Fitting a nanobody to a strand edge and its neighboring helices on ribokinase

An exposed beta strand, a greasy patch and a charged helix each ask for different chemistry. The strand offers backbone hydrogen bonds, the patch needs nonpolar cover, and the charges need partners or access to water. The site considered here, on a ribokinase from Ktedonobacterales, presents all of these to a nanobody at once.

The target sequence, possibly just one domain of the enzyme: MSRQPDFLTLGHVTRDVQADGSFTLGGTVTFAAQTAYHLGLAVAVVTCADAEVARLLLEALPGIALQICPSPQTTTFANRYHEGFRTQYLYERAVDIVETDIPWIGVTALALFSLVL

The starting nanobody: QVQLVESGGGLVQAGGSLRLSCAASGSTISTMNMGWYRQAPGKQRELVAVIRTDGETKYADSVEGRSTISSDNAKNTVYLQLSSLKPEDTAVYYCNALFRARDVGGGIRVYWGQGTQVTVSS

A model of the two together, with the target as the first chain:
Amino acid sequence: MSRQPDFLTLGHVTRDVQADGSFTLGGTVTFAAQTAYHLGLAVAVVTCADAEVARLLLEALPGIALQICPSPQTTTFANRYHEGFRTQYLYERAVDIVETDIPWIGVTALALFSLVL
Amino acid sequence: QVQLVESGGGLVQAGGSLRLSCAASGSTISTMNMGWYRQAPGKQRELVAVIRTDGETKYADSVEGRSTISSDNAKNTVYLQLSSLKPEDTAVYYCNALFRARDVGGGIRVYWGQGTQVTVSS
Repeated sequence: MSRQPDFLTLGHVTRDVQADGSFTLGGTVTFAAQTAYHLGLAVAVVTCADAEVARLLLEALPGIALQICPSPQTTTFANRYHEGFRTQYLYERAVDIVETDIPWIGVTALALFSLVL
Repeated sequence: QVQLVESGGGLVQAGGSLRLSCAASGSTISTMNMGWYRQAPGKQRELVAVIRTDGETKYADSVEGRSTISSDNAKNTVYLQLSSLKPEDTAVYYCNALFRARDVGGGIRVYWGQGTQVTVSS
């Protein structure tokens, strides 16, 4: 990728398992990236995920630059609702995002990342 | 709830052809990116083909040139035509639907079918 992003997000993409057996790909990283993209920004995402989720993200987020660190697992939650309360269970956790996973693009990209966050 | 039901799998000789079907219910396929994935024994599920809501298609390198994904909105069904089949195409083939669920705060909803077995004999 040669284009500097306007908006860089870092965080685990999440697999949020639903009661009907489906799942949602979520996490603040995916929501923020989609919002910034629809606002016309050049957007990049740094995350860690397994190969299946990585492929799903590529198909779900065309036009967003994805830097995906390979992980044997994707961060996976299930939510249980009881009398209006939500309990969130962690089933799997992706490897941590480390400094070397973040592309070193010129100072302008890093400065924008700090100001936007 | 979206449900995806695959059909059309079976045993076929190498060099043969199959057409897989994925009938969707609970939502219209024109609002979802539809795709086919496959999983061979002991391997991770991998992309085969995708048809996006705008009609754009993409194929994995392993099947490009010998597969065609298409949709029939009237039947709410997506097809995968496979030709020149090889023993390494043996796998369970899964239909996939991706869309942003308005009810889930903008998350990307992912649905899978139960799969259809394709076995290619030499």

Numbering runs sequentially along each chain, without an antibody scheme. Every structure and every effect on binding here is a computed prediction, not a measurement.

At the start, the binder's CDR3 loop lies along the target strand, with I108 and V110 making backbone hydrogen bonds to target L25 and F23. Binder N33, V50, R52 and K58 gather around target E59 on a helix, while framework R45 forms a salt bridge with target E52. Each mutant is built from the current lead, initially this design, and compared with it.

Q: Would the L98F and R109N mutant be expected to bind less well than the current lead?

A: Yes, weaker binding is predicted. In CDR3, L98 rests on target L56 and E59, whereas phenylalanine meets E59 and A60. N109 keeps the arginine's hydrogen bond to target T24 but no longer reaches Q18. Binder R100 gains a hydrogen bond to target Q34, so the contacts give no clear reason for the decline.

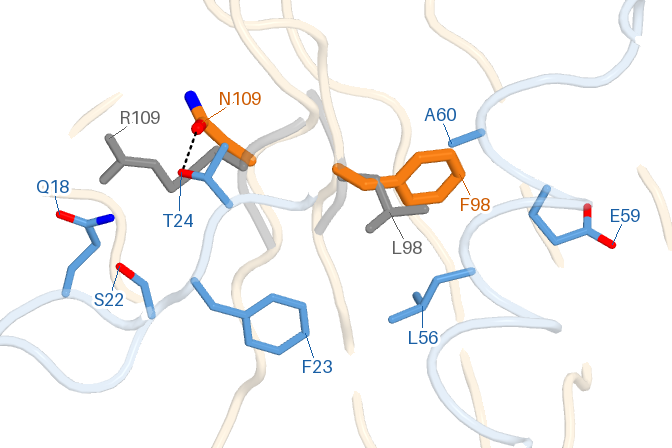
R109N and L98F near target T24, L56 and E59, with old side chains gray, new ones orange and target residues blue. Dashes in these pictures mark polar contacts in a single prediction; the text counts only contacts that most of the models share.

Q: Do I108L and V110T improve, impair or maintain predicted binding?

A: They likely impair it severely. The original residues pair with the target strand, and their side chains cover target F23, L25, L56, A60 and L61. The mutant has no reliable docking position. Threonine may put a hydroxyl into a greasy spot, and leucine favors strand geometry less than isoleucine does.

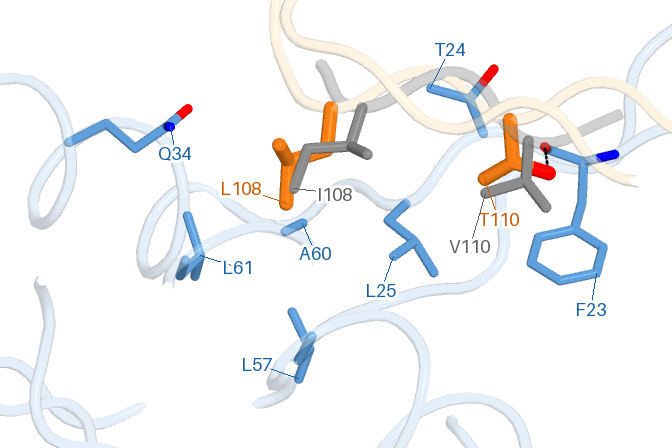
I108L and V110T beside target F23, L25 and L61.

Q: I'm tempted to drop V104P with G105R. Would that mean missing a better predicted binder?

A: Yes, keep it, since it is predicted to bind better. These CDR3 positions had at most grazed the target. Now P104 sits against target F31 and Q34, and R105 also lies on F31. Binder R52 reaches target P62, and R100 hydrogen bonds to the backbone of target A60. Proline may steady the loop while both side chains cover the aromatic ring. This becomes the current lead.

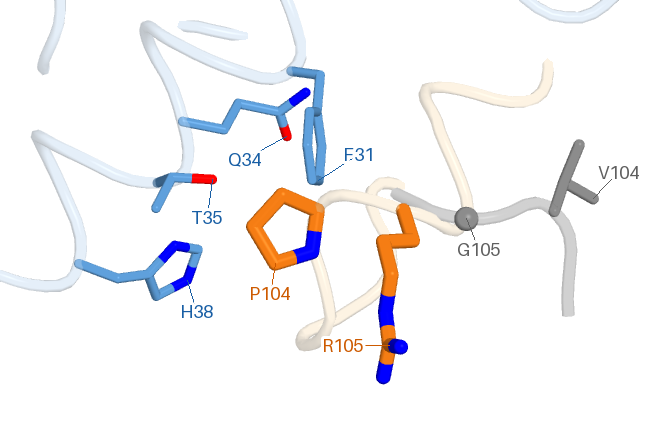
V104P and G105R near target F31 and Q34, with the old binder laid onto the new pose.

Q: Are N33Y, V50D and L98D expected to weaken binding?

A: Yes, much weaker binding is expected. In the lead, N33 of CDR1 hydrogen bonds to the backbone of target E59, and V50 of CDR2 and L98 both lean on that glutamate. No convincing complex emerges for the mutant, plausibly because the aspartates crowd negative charge around E59.

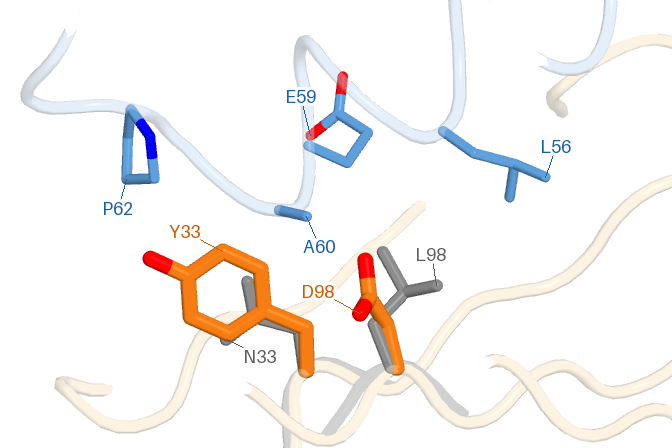
L98D and N33Y near target E59 and A60, with the mutant laid onto the earlier pose.

Q: What is the likely effect of N33S with L98P?

A: It is predicted to impair binding badly. The lead uses these positions to hold target E59 and A60, and the mutant cannot be placed with confidence. Serine may be too short for the asparagine's hydrogen bond, and proline could distort the base of CDR3.

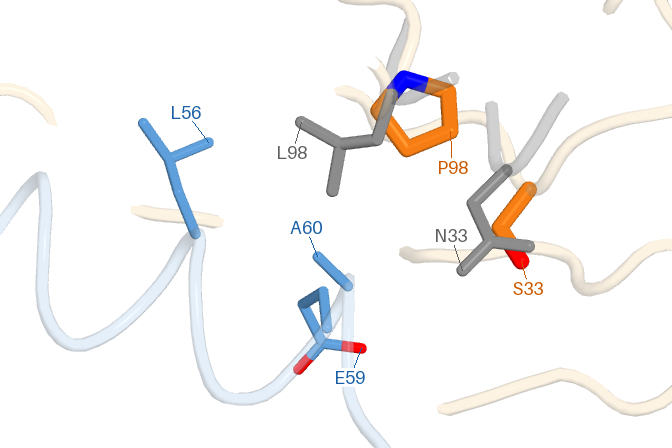
L98P and N33S near target L56, E59 and A60, with the mutant laid onto the earlier pose.

Q: Would skipping N96Q, G107E and I108V cost us a gain in modelled binding?

A: No, predicted binding falls sharply. Position 96 only brushes target L56 either way. E107 settles on target T24, and V108 keeps the backbone bond to L25 but falls short of L61. Further off, the binder loses the K58 salt bridge to target E59, along with its R52 contact on P62 and P104 contact on F31. The whole interface appears to loosen.

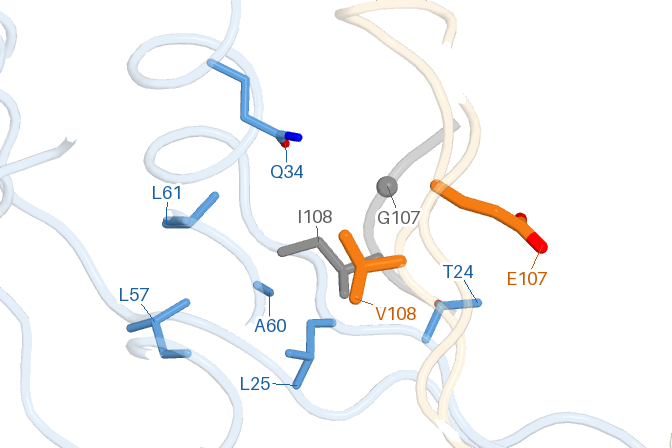
I108V and G107E beside target T24, L25 and L61.

Q: Would weaker binding be expected from L98D with R109M?

A: Yes, far weaker binding is predicted. L98 had covered target E59 and A60, and R109 had hydrogen bonded to target T24. Methionine's side chain is a poor substitute for that bond, and aspartate again brings like charge toward E59. The model finds no dependable arrangement.

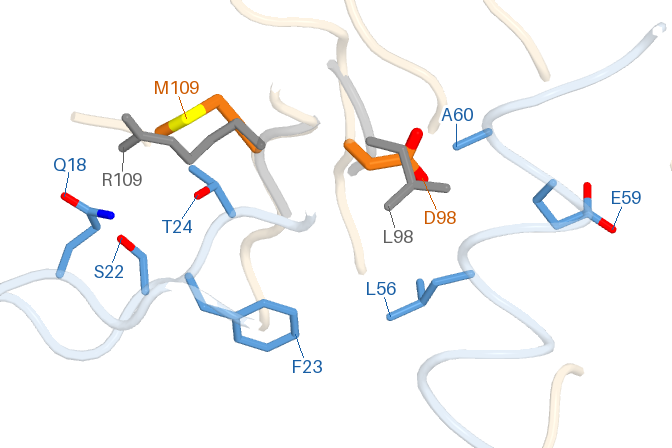
R109M and L98D near target T24, E59 and A60.

Q: Are K58R and R100V predicted to help, hurt or make no difference?

A: They likely help. In CDR2, R58 keeps the lysine's salt bridge to target E59, and also its proximity to the like-charged target R55. V100 trades a hydrogen bond to the backbone of target A60 for nonpolar contact with that residue. A compact hydrophobe may suit alanine's methyl group, though the credit cannot be divided. Both changes pass into the current lead.

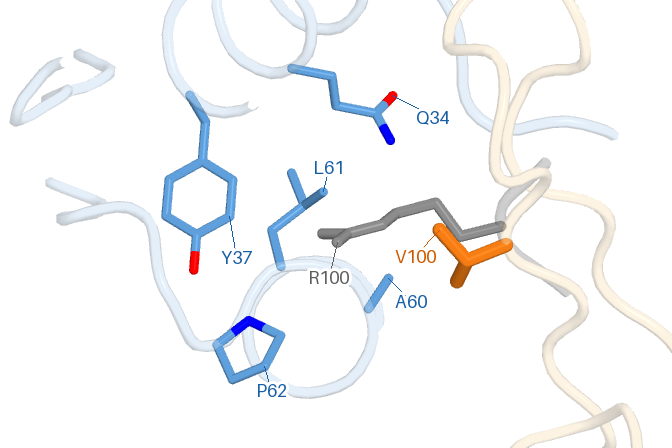
R100V near target Q34, A60 and L61.

Q: If I leave out R52Y, L98D and R105D, do I miss an improvement?

A: No, binding is predicted to drop steeply, with no trustworthy pose. The lead's R52, in CDR2, hydrogen bonds to the backbone of target E59 and touches P62, while L98 covers L56, E59 and A60, and R105 covers F31. Removing arginines and adding aspartates makes the binder much more negative, probably a poor match for this acidic helix.

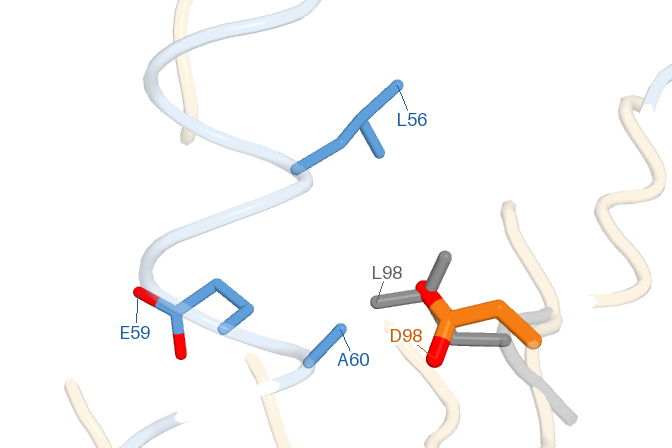
L98D near target L56, E59 and A60, with the mutant laid onto the earlier pose.

Q: Should R58Y, N96H and R105N be expected to bind less well than the current lead?

A: Yes, much less well in the prediction, and the docking becomes uncertain. Tyrosine cannot replace the salt bridge from R58 to target E59, and asparagine offers target F31 less surface than arginine does. N96 had scarcely met target L56, so the histidine's part is hard to judge.

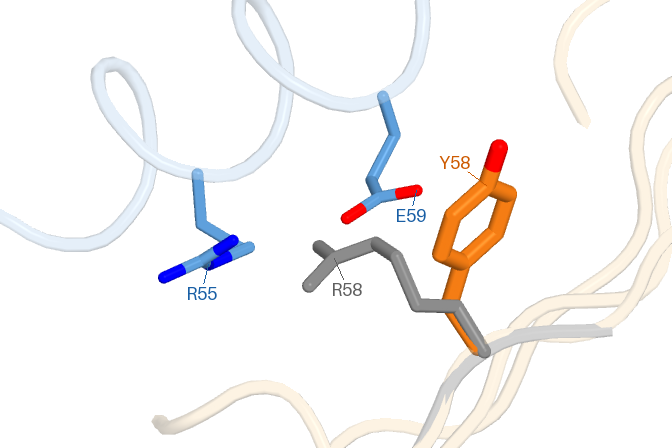
R58Y near target R55 and E59, with the mutant laid onto the earlier pose.

Q: How would you estimate the effect of R58K, V100R and P104V?

A: They are predicted to impair binding greatly. All three restore starting residues. K58 still bridges to target E59, but R100 lies on target Q34 instead of A60, and V104 only skims F31 and T35 where proline sat firmly on F31 and Q34. With the salt bridge intact, the poorer nonpolar fit is the natural suspect.

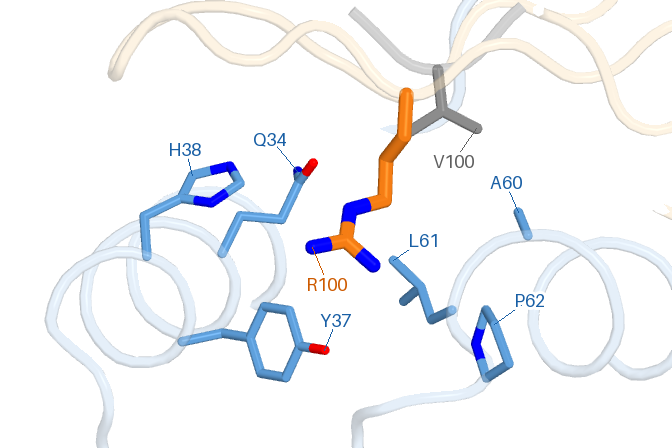
V100R near target Q34, H38 and A60.

Q: I'm inclined to pass over V100Y, P104V and R105K. Would I lose a stronger predicted binder?

A: No, computed binding declines. Y100 meets target Q34 in place of A60, and neither V104 nor K105 holds a lasting contact, so their grip on target F31 is gone. Lysine preserves the charge at 105, which suggests that charge alone cannot hold this part of the loop.

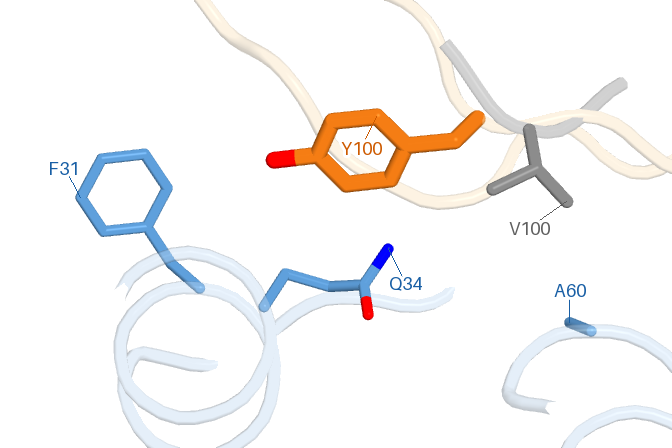
V100Y near target F31, Q34 and A60.

Q: Would R58W with L98P be expected to weaken binding?

A: Yes, a large loss is predicted, and no credible complex forms. Tryptophan gives up the salt bridge to target E59, while proline replaces a leucine that spanned target L56, E59 and A60. Lost charge pairing or a strained backbone could each be responsible.

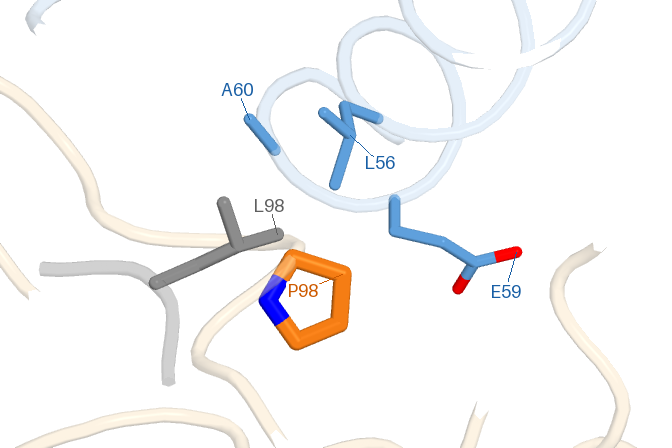
L98P near target L56, E59 and A60, with the mutant laid onto the earlier pose.

Q: Do T57I, L98V and F99I raise, lower or preserve computed affinity?

A: They likely raise it. Binder positions 57 and 99 make no persistent target contact before or after, and V98 only grazes target L56 and A60, touching less than leucine did. The contacts do not explain the gain, although beta-branched residues might stabilize the binder's own strands. This mutant is now the current lead.

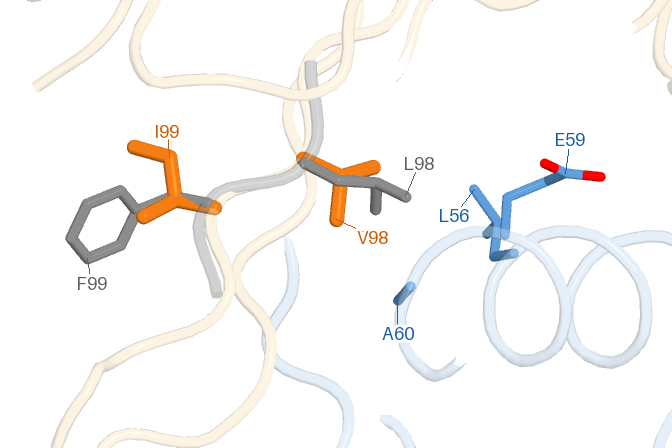
L98V and F99I near target L56, E59 and A60.

Q: Would dropping V100I with R109E mean missing a better predicted binder?

A: No, it is predicted to bind less well. I100 touches target A60 as valine did, and position 109 makes only glancing contact with target F23 and T24 with either charge. Binder R45 loses its close packing on target E52. Little changes locally, so the cause is unclear.

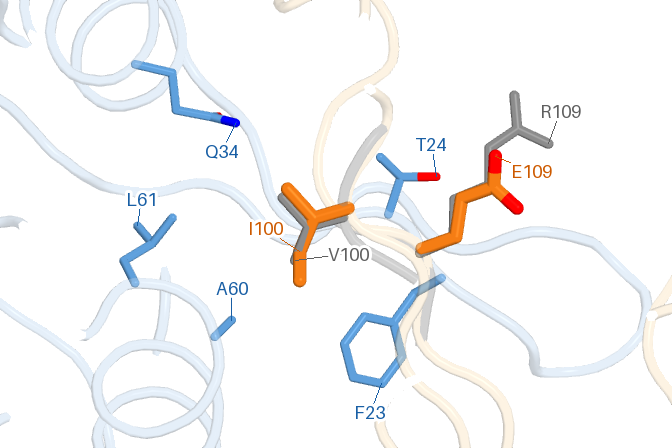
V100I and R109E near target F23, T24 and A60.

Q: Is weaker binding to be expected from R109Y with V110Q?

A: Yes, far weaker binding is expected, without a settled pose. R109 hardly engages the target in this lead, but V110 bonds to the backbone of target F23 and nestles among F23, L25 and L56. As with threonine earlier, a polar group in that hydrophobic cluster is the likelier problem.

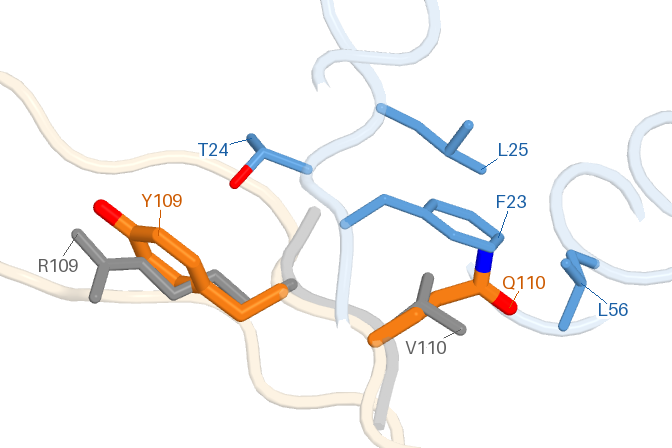
V110Q and R109Y near target F23, L25 and L56, with the mutant laid onto the earlier pose.

Q: Do R105M and I108P improve, impair or maintain modelled binding?

A: They likely maintain it. M105 lies on target F31 as arginine did, so positive charge seems optional there. P108 keeps a backbone hydrogen bond to target L25, presumably through its carbonyl, and touches L25 and A60 instead of A60 and L61. Binder R109 gains contacts with target Q18, D20 and S22, while P104 leaves F31 and Q34. The trade appears even, and the current lead stays.

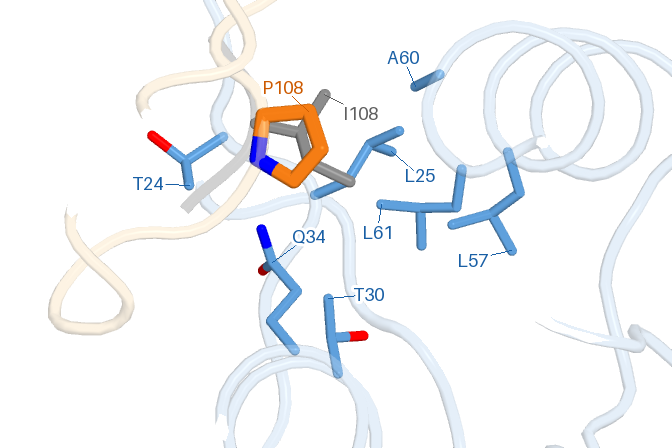
I108P beside target L25, A60 and L61.

Q: I'm tempted to set aside R58Y with I108W. Would I be missing a gain?

A: No, modelled binding declines drastically and the placement becomes unreliable. Tyrosine again removes a salt bridge to target E59. Tryptophan may also be too large for the space where I108 pairs with target L25 and touches A60 and L61.

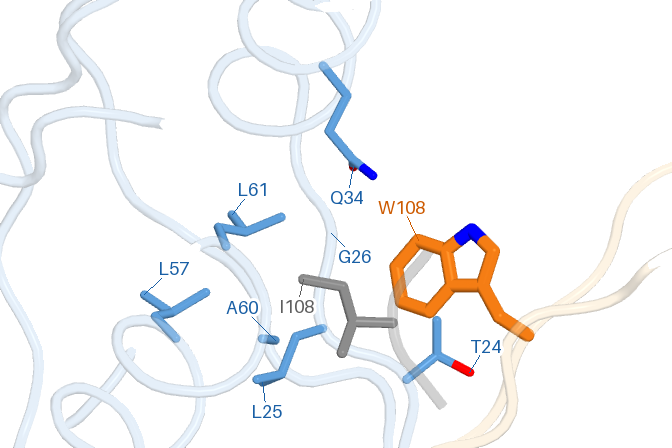
I108W near target L25, A60 and L61, with the mutant laid onto the earlier pose.

Q: Would the N33L, R105Y and I108F mutant be expected to bind less well than the current lead?

A: Yes, much weaker binding is predicted, with no well-defined complex. Leucine's side chain cannot hydrogen bond to the backbone of target E59 as N33 does. Aromatic rings replace R105, on target F31, and I108, beside target A60 and L61, and the latter spot may again be overcrowded.

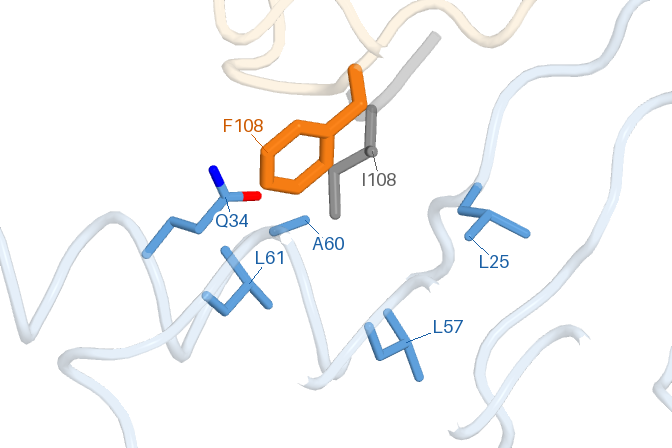
I108F near target L25, A60 and L61, with the mutant laid onto the earlier pose.

The best design overall carries T57I, K58R, L98V, F99I, R100V, V104P and G105R. It has a confidently modelled interface and is predicted to bind far better than the start.

Its sequence: QVQLVESGGGLVQAGGSLRLSCAASGSTISTMNMGWYRQAPGKQRELVAVIRTDGEIRYADSVEGRSTISSDNAKNTVYLQLSSLKPEDTAVYYCNAVIVARDPRGGIRVYWGQGTQVTVSS

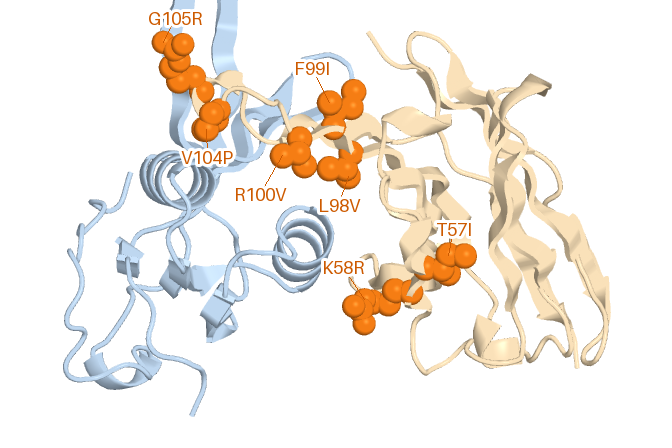
The final complex, with the target pale blue, the binder pale orange and side chains that differ from the start as orange spheres.

Because the changes came in groups, what this target wants is inferred from patterns. Along the target strand, the predictions favor backbone pairing with F23 and L25, supported by compact nonpolar side chains: valine at binder 110 and isoleucine at 108, where proline is tolerated alongside M105. On the helix bearing target F31, they favor proline at binder 104 and a long side chain, arginine or methionine, at 105. Valine at binder 100 suits target A60.

Around target E59, the predictions favor N33 as a hydrogen bond donor, V50 for packing, arginines at 52 and 58, and a modest aliphatic residue at 98. Framework Y37, R45, L47 and W112, never varied here, complete the interface against target E52, R55 and L56. The predictions count against aspartates near target E59, proline at binder 98, aromatic rings at 58 or 108, and polar side chains at 110.